Side-chain swaps in an antibody Fv against a Roadblock/LAMTOR2 domain protein

The target was a Roadblock/LAMTOR2 domain-containing protein from Chloroflexota, possibly a single domain of it: MDSKQVLTRTKAGRRFMGFMRALNRGSEQDVRGLVENDITDDALNAHSAEVWEAQLQYIRAMSGGLRVVNVIAEDEYRVVVLMQAHDNERLHVIDMAVEEDFPHRVAQFIQRLA

The site comprised several strands, adjoining loops and a helix residue, and mixed acidic side chains with an arginine and small nonpolar groups. The starting antibody Fv was: VH: EVQLVQSGRGLVRPGGSLRLSCAASGFILSFYFMSWVRQGPGMGLEWVSTISEDGSSTYYVDSVKGRFTISRDNSKDTLFLHMTSLRAEDTAVYYCAKHSVIPASPNYFRSWGQGTLVTVSS VL: DIVMTQSPSTLSASVGDRVTITCRASQSAYKWLAWYQQKPGKAPKLLMYKASTLRTGVPSRFSGSGSGTEFTLTISSLQTDDFATYYCQKYHNNQFTFGPGTKVEIK

Co-folded model of the target and the binder:
Amino acid sequence: MDSKQVLTRTKAGRRFMGFMRALNRGSEQDVRGLVENDITDDALNAHSAEVWEAQLQYIRAMSGGLRVVNVIAEDEYRVVVLMQAHDNERLHVIDMAVEEDFPHRVAQFIQRLA
Amino acid sequence: EVQLVQSGRGLVRPGGSLRLSCAASGFILSFYFMSWVRQGPGMGLEWVSTISEDGSSTYYVDSVKGRFTISRDNSKDTLFLHMTSLRAEDTAVYYCAKHSVIPASPNYFRSWGQGTLVTVSS
Amino acid sequence: DIVMTQSPSTLSASVGDRVTITCRASQSAYKWLAWYQQKPGKAPKLLMYKASTLRTGVPSRFSGSGSGTEFTLTISSLQTDDFATYYCQKYHNNQFTFGPGTKVEIK
Repeated sequence: MDSKQVLTRTKAGRRFMGFMRALNRGSEQDVRGLVENDITDDALNAHSAEVWEAQLQYIRAMSGGLRVVNVIAEDEYRVVVLMQAHDNERLHVIDMAVEEDFPHRVAQFIQRLA
Repeated sequence: EVQLVQSGRGLVRPGGSLRLSCAASGFILSFYFMSWVRQGPGMGLEWVSTISEDGSSTYYVDSVKGRFTISRDNSKDTLFLHMTSLRAEDTAVYYCAKHSVIPASPNYFRSWGQGTLVTVSS
Repeated sequence: DIVMTQSPSTLSASVGDRVTITCRASQSAYKWLAWYQQKPGKAPKLLMYKASTLRTGVPSRFSGSGSGTEFTLTISSLQTDDFATYYCQKYHNNQFTFGPGTKVEIK
């Protein structure tokens, strides 16, 4: 099954695609927008907005952008996706979960090298 | 759609053993903490046991420690409760339950199985 | 360790009534409280969590409030679908504790 088709079927998948599209654009405004609008209040209480922005900016800078290689696992509220960095072709795993009730904002975002 | 389908009822004598199962569909079992919660006849709800996503951590209410074992087989999307040394006070409907997706604070039972009646009597 | 109480234990009410159920915990330093609705012969259903956050699909006539050791569930205008038993539930240190339940019956 095409990874884009898989990622457009669930709330987590759709949020993931939108989140990664904005992160891949990579401007300070795009990253600020993600943190201000797309992350749950609980996740922002655990790590400040400034920490979130710095981590996302670092991921964008070190990779040059990430493209989907394969969907490792997906359900309605969590996805684990294999990604490849544009600039150095290194593989990353993104493990993203969204809150289970509307508006399904990002509750967890974990990046690691594969 | 999230579904938790439990094994059928059990009748056991005191001192006996029984293994309950709970089959998951519509979600990836290995993403979630899972629990068993029971309810005696005419009684309220009592949490029994919780297991972490990969099974590395398990937790039990004091009254069942050493007698009950929670386990999971993530490759078959199935949760288990192995009960031994059963007592009359273990008579209850046993529910399996899926926790919320937020792992740092897994404090809500969002989806529940239909329940399995376990009767412990002579 | 943790004791949960609910009041009243049973409540008789008519359609349209405002209903308030109270849950109290013996220790004050927790903020993770959920409410469940259970009808006879059925599994419980989660209504709300974090004391006041409604689960998607729960009618807006349900509301929750409280913090620390005292929490309330309010049904602003009771409907026929709301006759059930309601349980509060607290999480602390990898343990879950339910209140004893409040049965809401038709008057």

Residues were numbered sequentially along each chain. All structures and binding effects came from computed predictions of the interface, not from measurement. Each candidate was compared with its parent, the best design at that point.

The first candidate, heavy R110H in CDR-H3, was predicted to destabilize the complex severely. Heavy Arg110 had formed salt bridges with target Glu100 and Asp101, whereas the variant could not be placed reliably. A shorter, mostly neutral histidine probably could not serve this acidic loop.

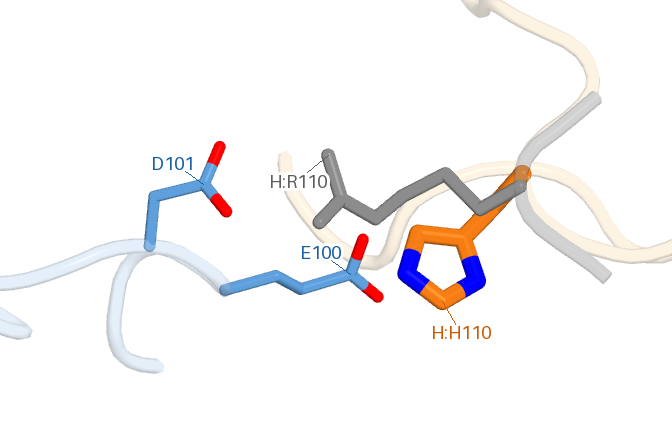
Heavy R110H beside target Glu100 and Asp101, with the old side chain in gray, the new one in orange and target residues in blue. Throughout, dashed lines are the polar contacts of just the one model drawn; some don't hold up in repeat predictions, and the text doesn't count them.

Heavy I28K in CDR-H1 with light W32K in CDR-L1 ranked higher and became the parent. Heavy Ile28 had rested against target Ala73 and Glu74; the lysine lay against target Asp75 and kept the backbone hydrogen bond to it. Light residue 32 made no lasting contact in either form. Heavy Phe27 lost its packing against target Asp75, and heavy Glu53 its salt bridge to target Arg78. Added positive charge may have suited the acidic site, but neither swap was tested alone.

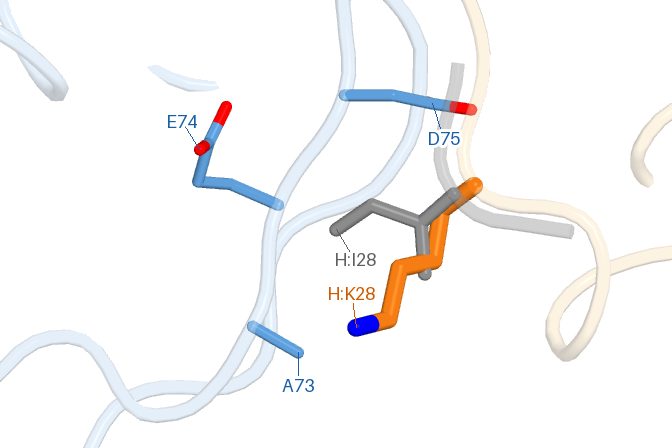
Heavy I28K with target Ala73, Glu74 and Asp75.

Combining heavy V101F in CDR-H3 with light T56S in CDR-L2 left predicted binding essentially unchanged, so the parent stayed. The phenylalanine traded packing against target Tyr77 and Glu100 for Gln108 but kept the backbone hydrogen bond to Glu100, while heavy Ile102 left target Ala107. Light Ser56, which retains a hydroxyl, reproduced the threonine's hydrogen bonds to target Asp101 and the Phe102 backbone.

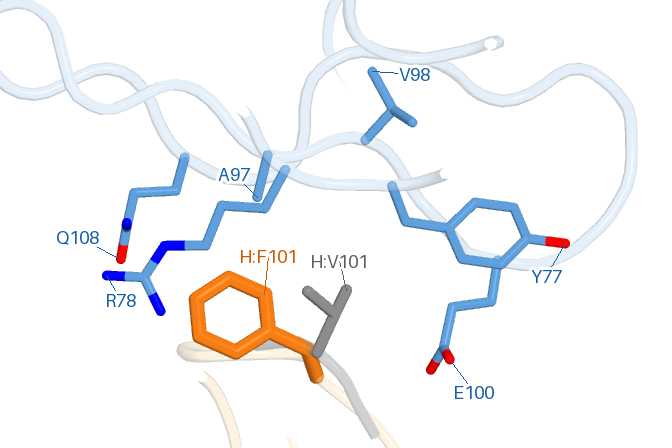
Heavy V101F among target Tyr77, Arg78, Ala97, Glu100 and Gln108.

For heavy Y32S in CDR-H1 with the framework swap light Y49W, the predicted effect was strongly negative. The tyrosines had packed against and hydrogen-bonded to target Asp75 and Asp101, respectively, and no dependable arrangement emerged without them. Serine lacks tyrosine's reach and tryptophan its hydroxyl, so either could have been responsible.

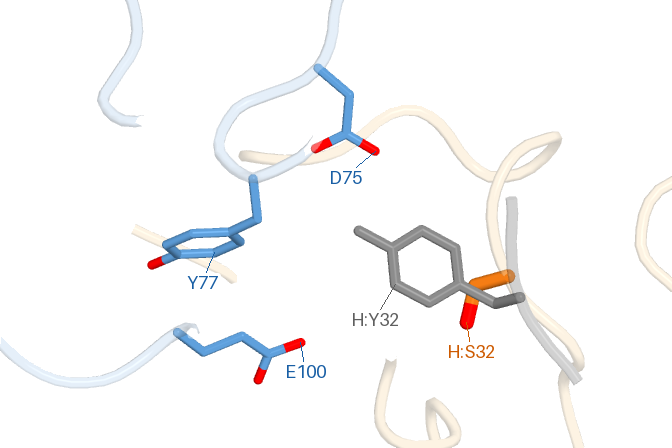
Heavy Y32S near target Asp75, Tyr77 and Glu100.

Heavy K98W and I102L, both in CDR-H3, ranked far lower. Heavy Lys98 had paired with target Glu100 and heavy Ile102 had contacted target Ala107, but the candidate's binding mode was uncertain. The bulky tryptophan, the lost charge or leucine's different branching may have contributed.

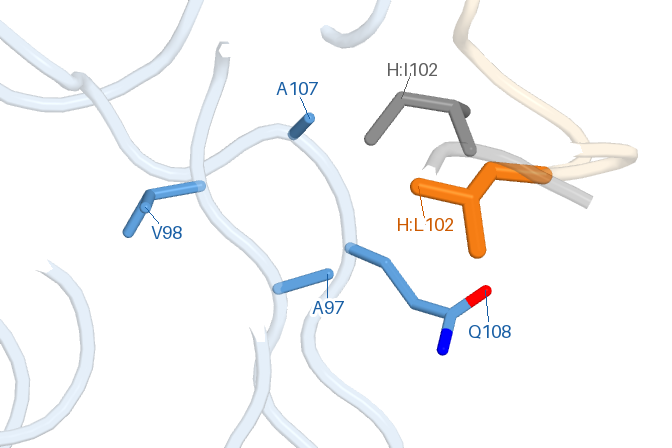
Heavy I102L with target Ala97, Val98, Ala107 and Gln108.

Heavy F33S in CDR-H1 and heavy I102V were together predicted to strengthen binding, and both were carried forward. Heavy residue 33 had no persistent target contact before or after. The smaller valine gave up target Ala107 and only grazed Ala97, while heavy Glu53 regained its salt bridge to target Arg78. That bridge may explain the gain, which could not be assigned to either swap.

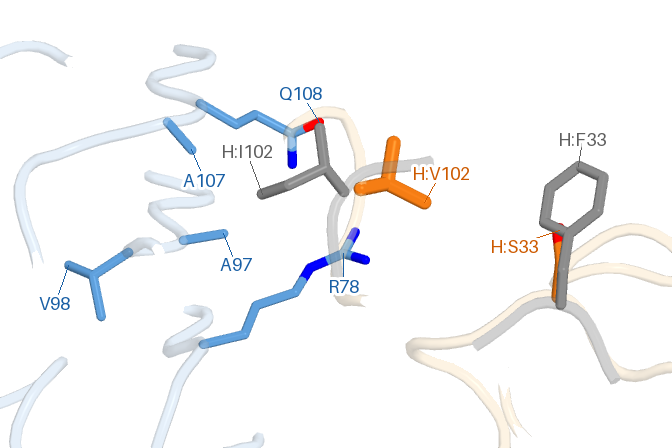
Heavy I102V and F33S with target Arg78, Ala97, Ala107 and Gln108.

Heavy V102D with light K50L in CDR-L2 was predicted to diminish binding sharply. Where the valine had brushed target Ala97, the aspartate brought a negative charge close to target Asp42. Light Leu50 still touched Asp42 but could not replace the lysine's salt bridge. Together the swaps plausibly turned attraction into repulsion.

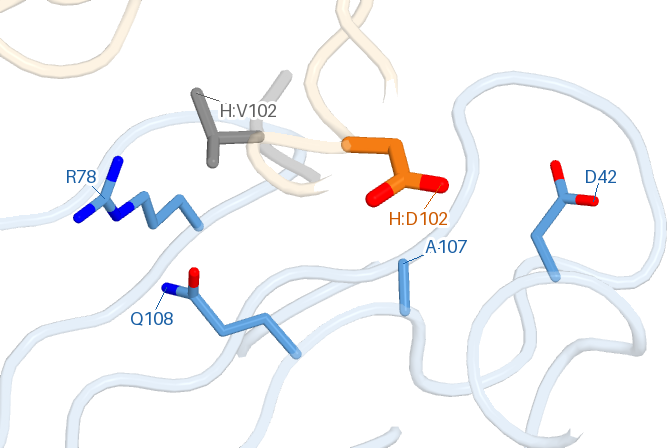
Heavy V102D with target Asp42, Arg78, Ala107 and Gln108.

The candidate bearing heavy E53Y in CDR-H2 and heavy A104R in CDR-H3 ranked lower. The tyrosine offered no stable contact in place of the salt bridge to target Arg78, and heavy Phe31 lost its backbone hydrogen bond to the same arginine. Heavy residue 104 engaged the target in neither form, making the looser hold on Arg78 the likelier cause.

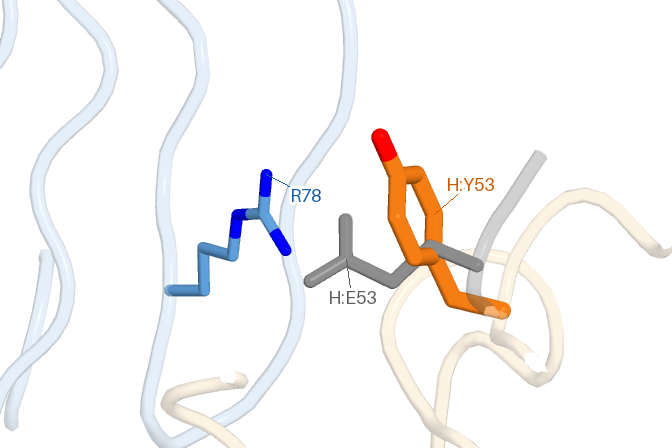
Heavy E53Y beside target Arg78.

Light F96G, a single swap in CDR-L3, had a positive predicted effect and entered the parent. Neither residue contacted the target consistently, so the contacts did not explain the gain. Removing the ring may have let neighboring loops settle differently.

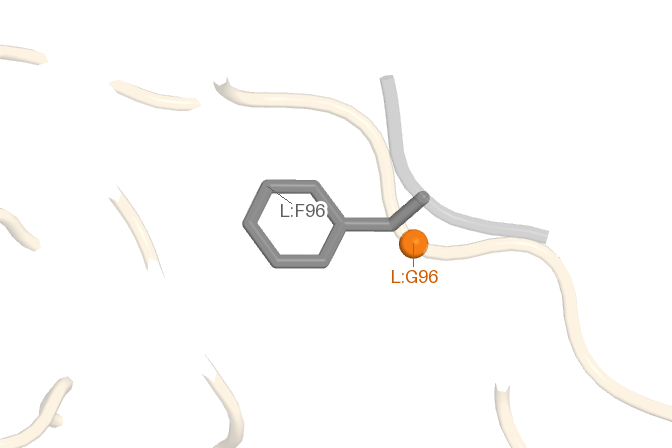
Light F96G, with no target residue near enough to be drawn.

Heavy F27D in CDR-H1 with light K50T was predicted to weaken binding greatly. Heavy Phe27 had only skimmed target Asp75, while light Lys50 had formed the salt bridge to target Asp42. The new complex was too uncertain to interpret, but adding an acid near one aspartate and removing a base from another would both be expected to be unfavorable.

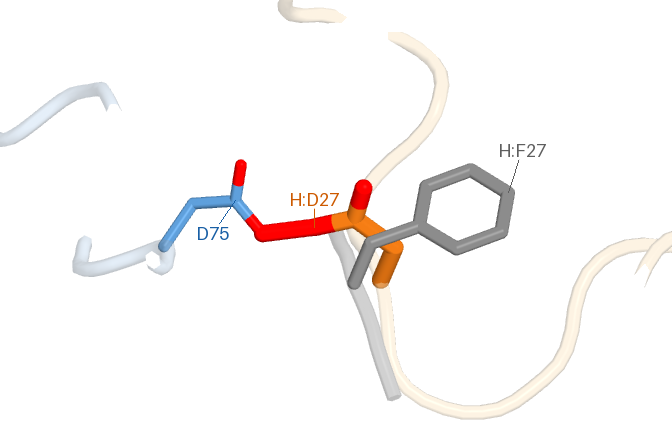
Heavy F27D beside target Asp75.

The adjacent CDR-H3 swaps heavy P106L and N107G were predicted to stabilize the complex and were retained. Neither position held a steady target contact before or after. Elsewhere, heavy Val102 settled against target Ala107, heavy Val101 left target Tyr77, and heavy Lys98 lost its salt bridge to target Glu100. Removing a proline and adding a glycine may have freed the loop to reposition.

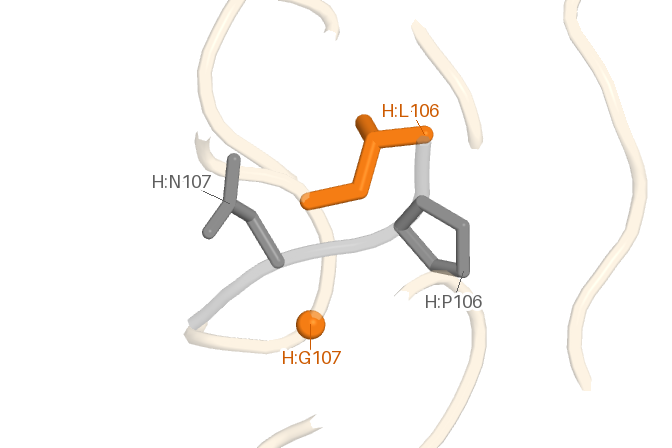
Heavy P106L and N107G, with no target residue within drawing distance.

Heavy K28H with heavy S100N in CDR-H3 ranked far below the parent. The histidine kept the lysine's contacts with target Asp75 and added packing against target Glu74 and a hydrogen bond to its backbone, although it would carry little charge. Heavy Ser100 had hydrogen-bonded to target Glu100, which the asparagine scarcely touched, and heavy Pro103 parted from target Gln108. These losses apparently outweighed the gains, which included a restored heavy Lys98 salt bridge.

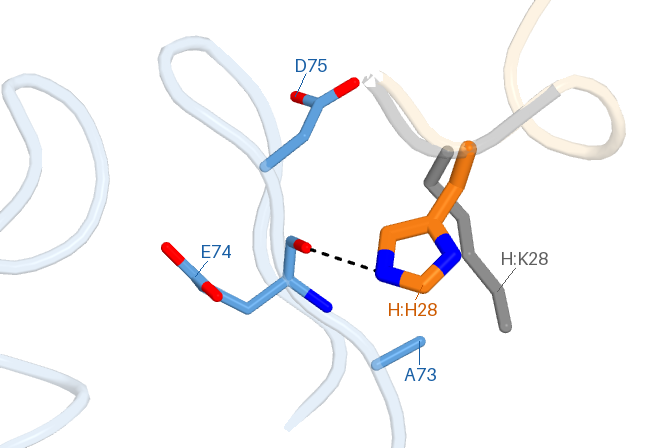
Heavy K28H with target Ala73, Glu74 and Asp75.

With heavy F31I in CDR-H1 and heavy V102Q, the predicted effect was large and negative. Heavy Phe31 had spread across target Ala73, Glu74, Asp75, Arg78 and Val80, and heavy Val102 had met target Ala107. No reliable placement was found for the candidate. Isoleucine may have covered the strands less well than a flat ring, and polar glutamine may have been a poor partner for alanine.

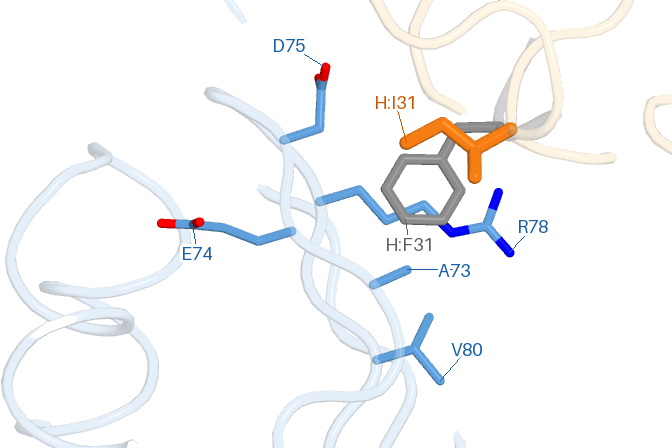
Heavy F31I among target Ala73, Glu74, Asp75, Arg78 and Val80.

Heavy E53D with light A29I in CDR-L1 was predicted to weaken binding substantially. Aspartate, one methylene shorter than glutamate, hardly reached target Arg78 and lost the salt bridge. Renewed contacts of heavy Lys98 with target Glu100 and heavy Val101 with target Tyr77 did not compensate. Light residue 29 had no lasting contact in either form, though an indirect effect remained possible.

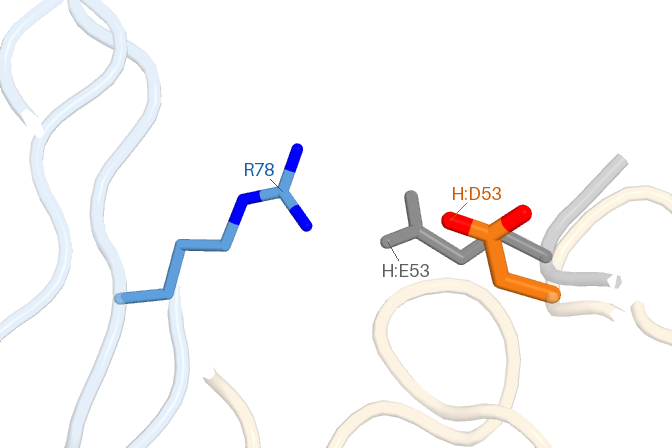
Heavy E53D beside target Arg78.

The best design carried heavy I28K, F33S, I102V, P106L and N107G with light W32K and F96G. It ranked far higher than the start and had a confidently predicted interface: VH: EVQLVQSGRGLVRPGGSLRLSCAASGFKLSFYSMSWVRQGPGMGLEWVSTISEDGSSTYYVDSVKGRFTISRDNSKDTLFLHMTSLRAEDTAVYYCAKHSVVPASLGYFRSWGQGTLVTVSS VL: DIVMTQSPSTLSASVGDRVTITCRASQSAYKKLAWYQQKPGKAPKLLMYKASTLRTGVPSRFSGSGSGTEFTLTISSLQTDDFATYYCQKYHNNQGTFGPGTKVEIK

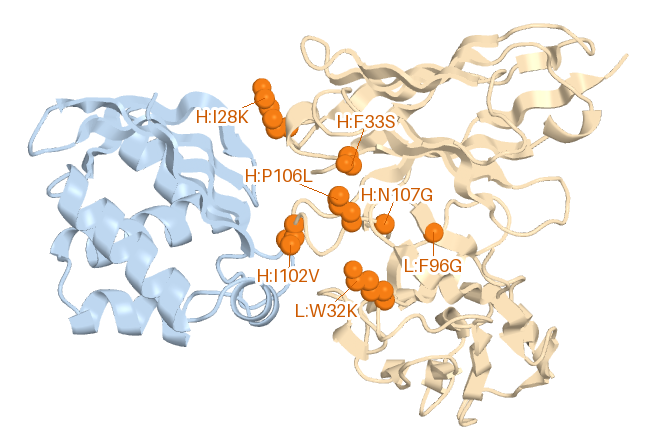
The final complex, with the target in pale blue, the binder in pale orange and side chains that differ from the start as orange spheres.

Overall, the predictions favored a binder that complemented the target's charges: heavy Arg110 at target Glu100 and Asp101, light Lys50 at target Asp42, and an acid with the reach of heavy Glu53 at target Arg78. They also favored an aromatic ring at heavy 31 over the strands, tyrosines at heavy 32 and light 49 for target Asp75 and Asp101, small hydroxyl groups at heavy 100 and light 56, and a compact nonpolar residue at heavy 102. Because most swaps came in pairs, these assignments were largely inferences.

Every predicted gain included a change outside the steady contacts, often the removal of an aromatic ring or the introduction of glycine. The changes to avoid, on these predictions, were acids beside target aspartates, loss of the positive charge at heavy 110 or light 50, and replacement of the aromatic rings seated firmly on the site.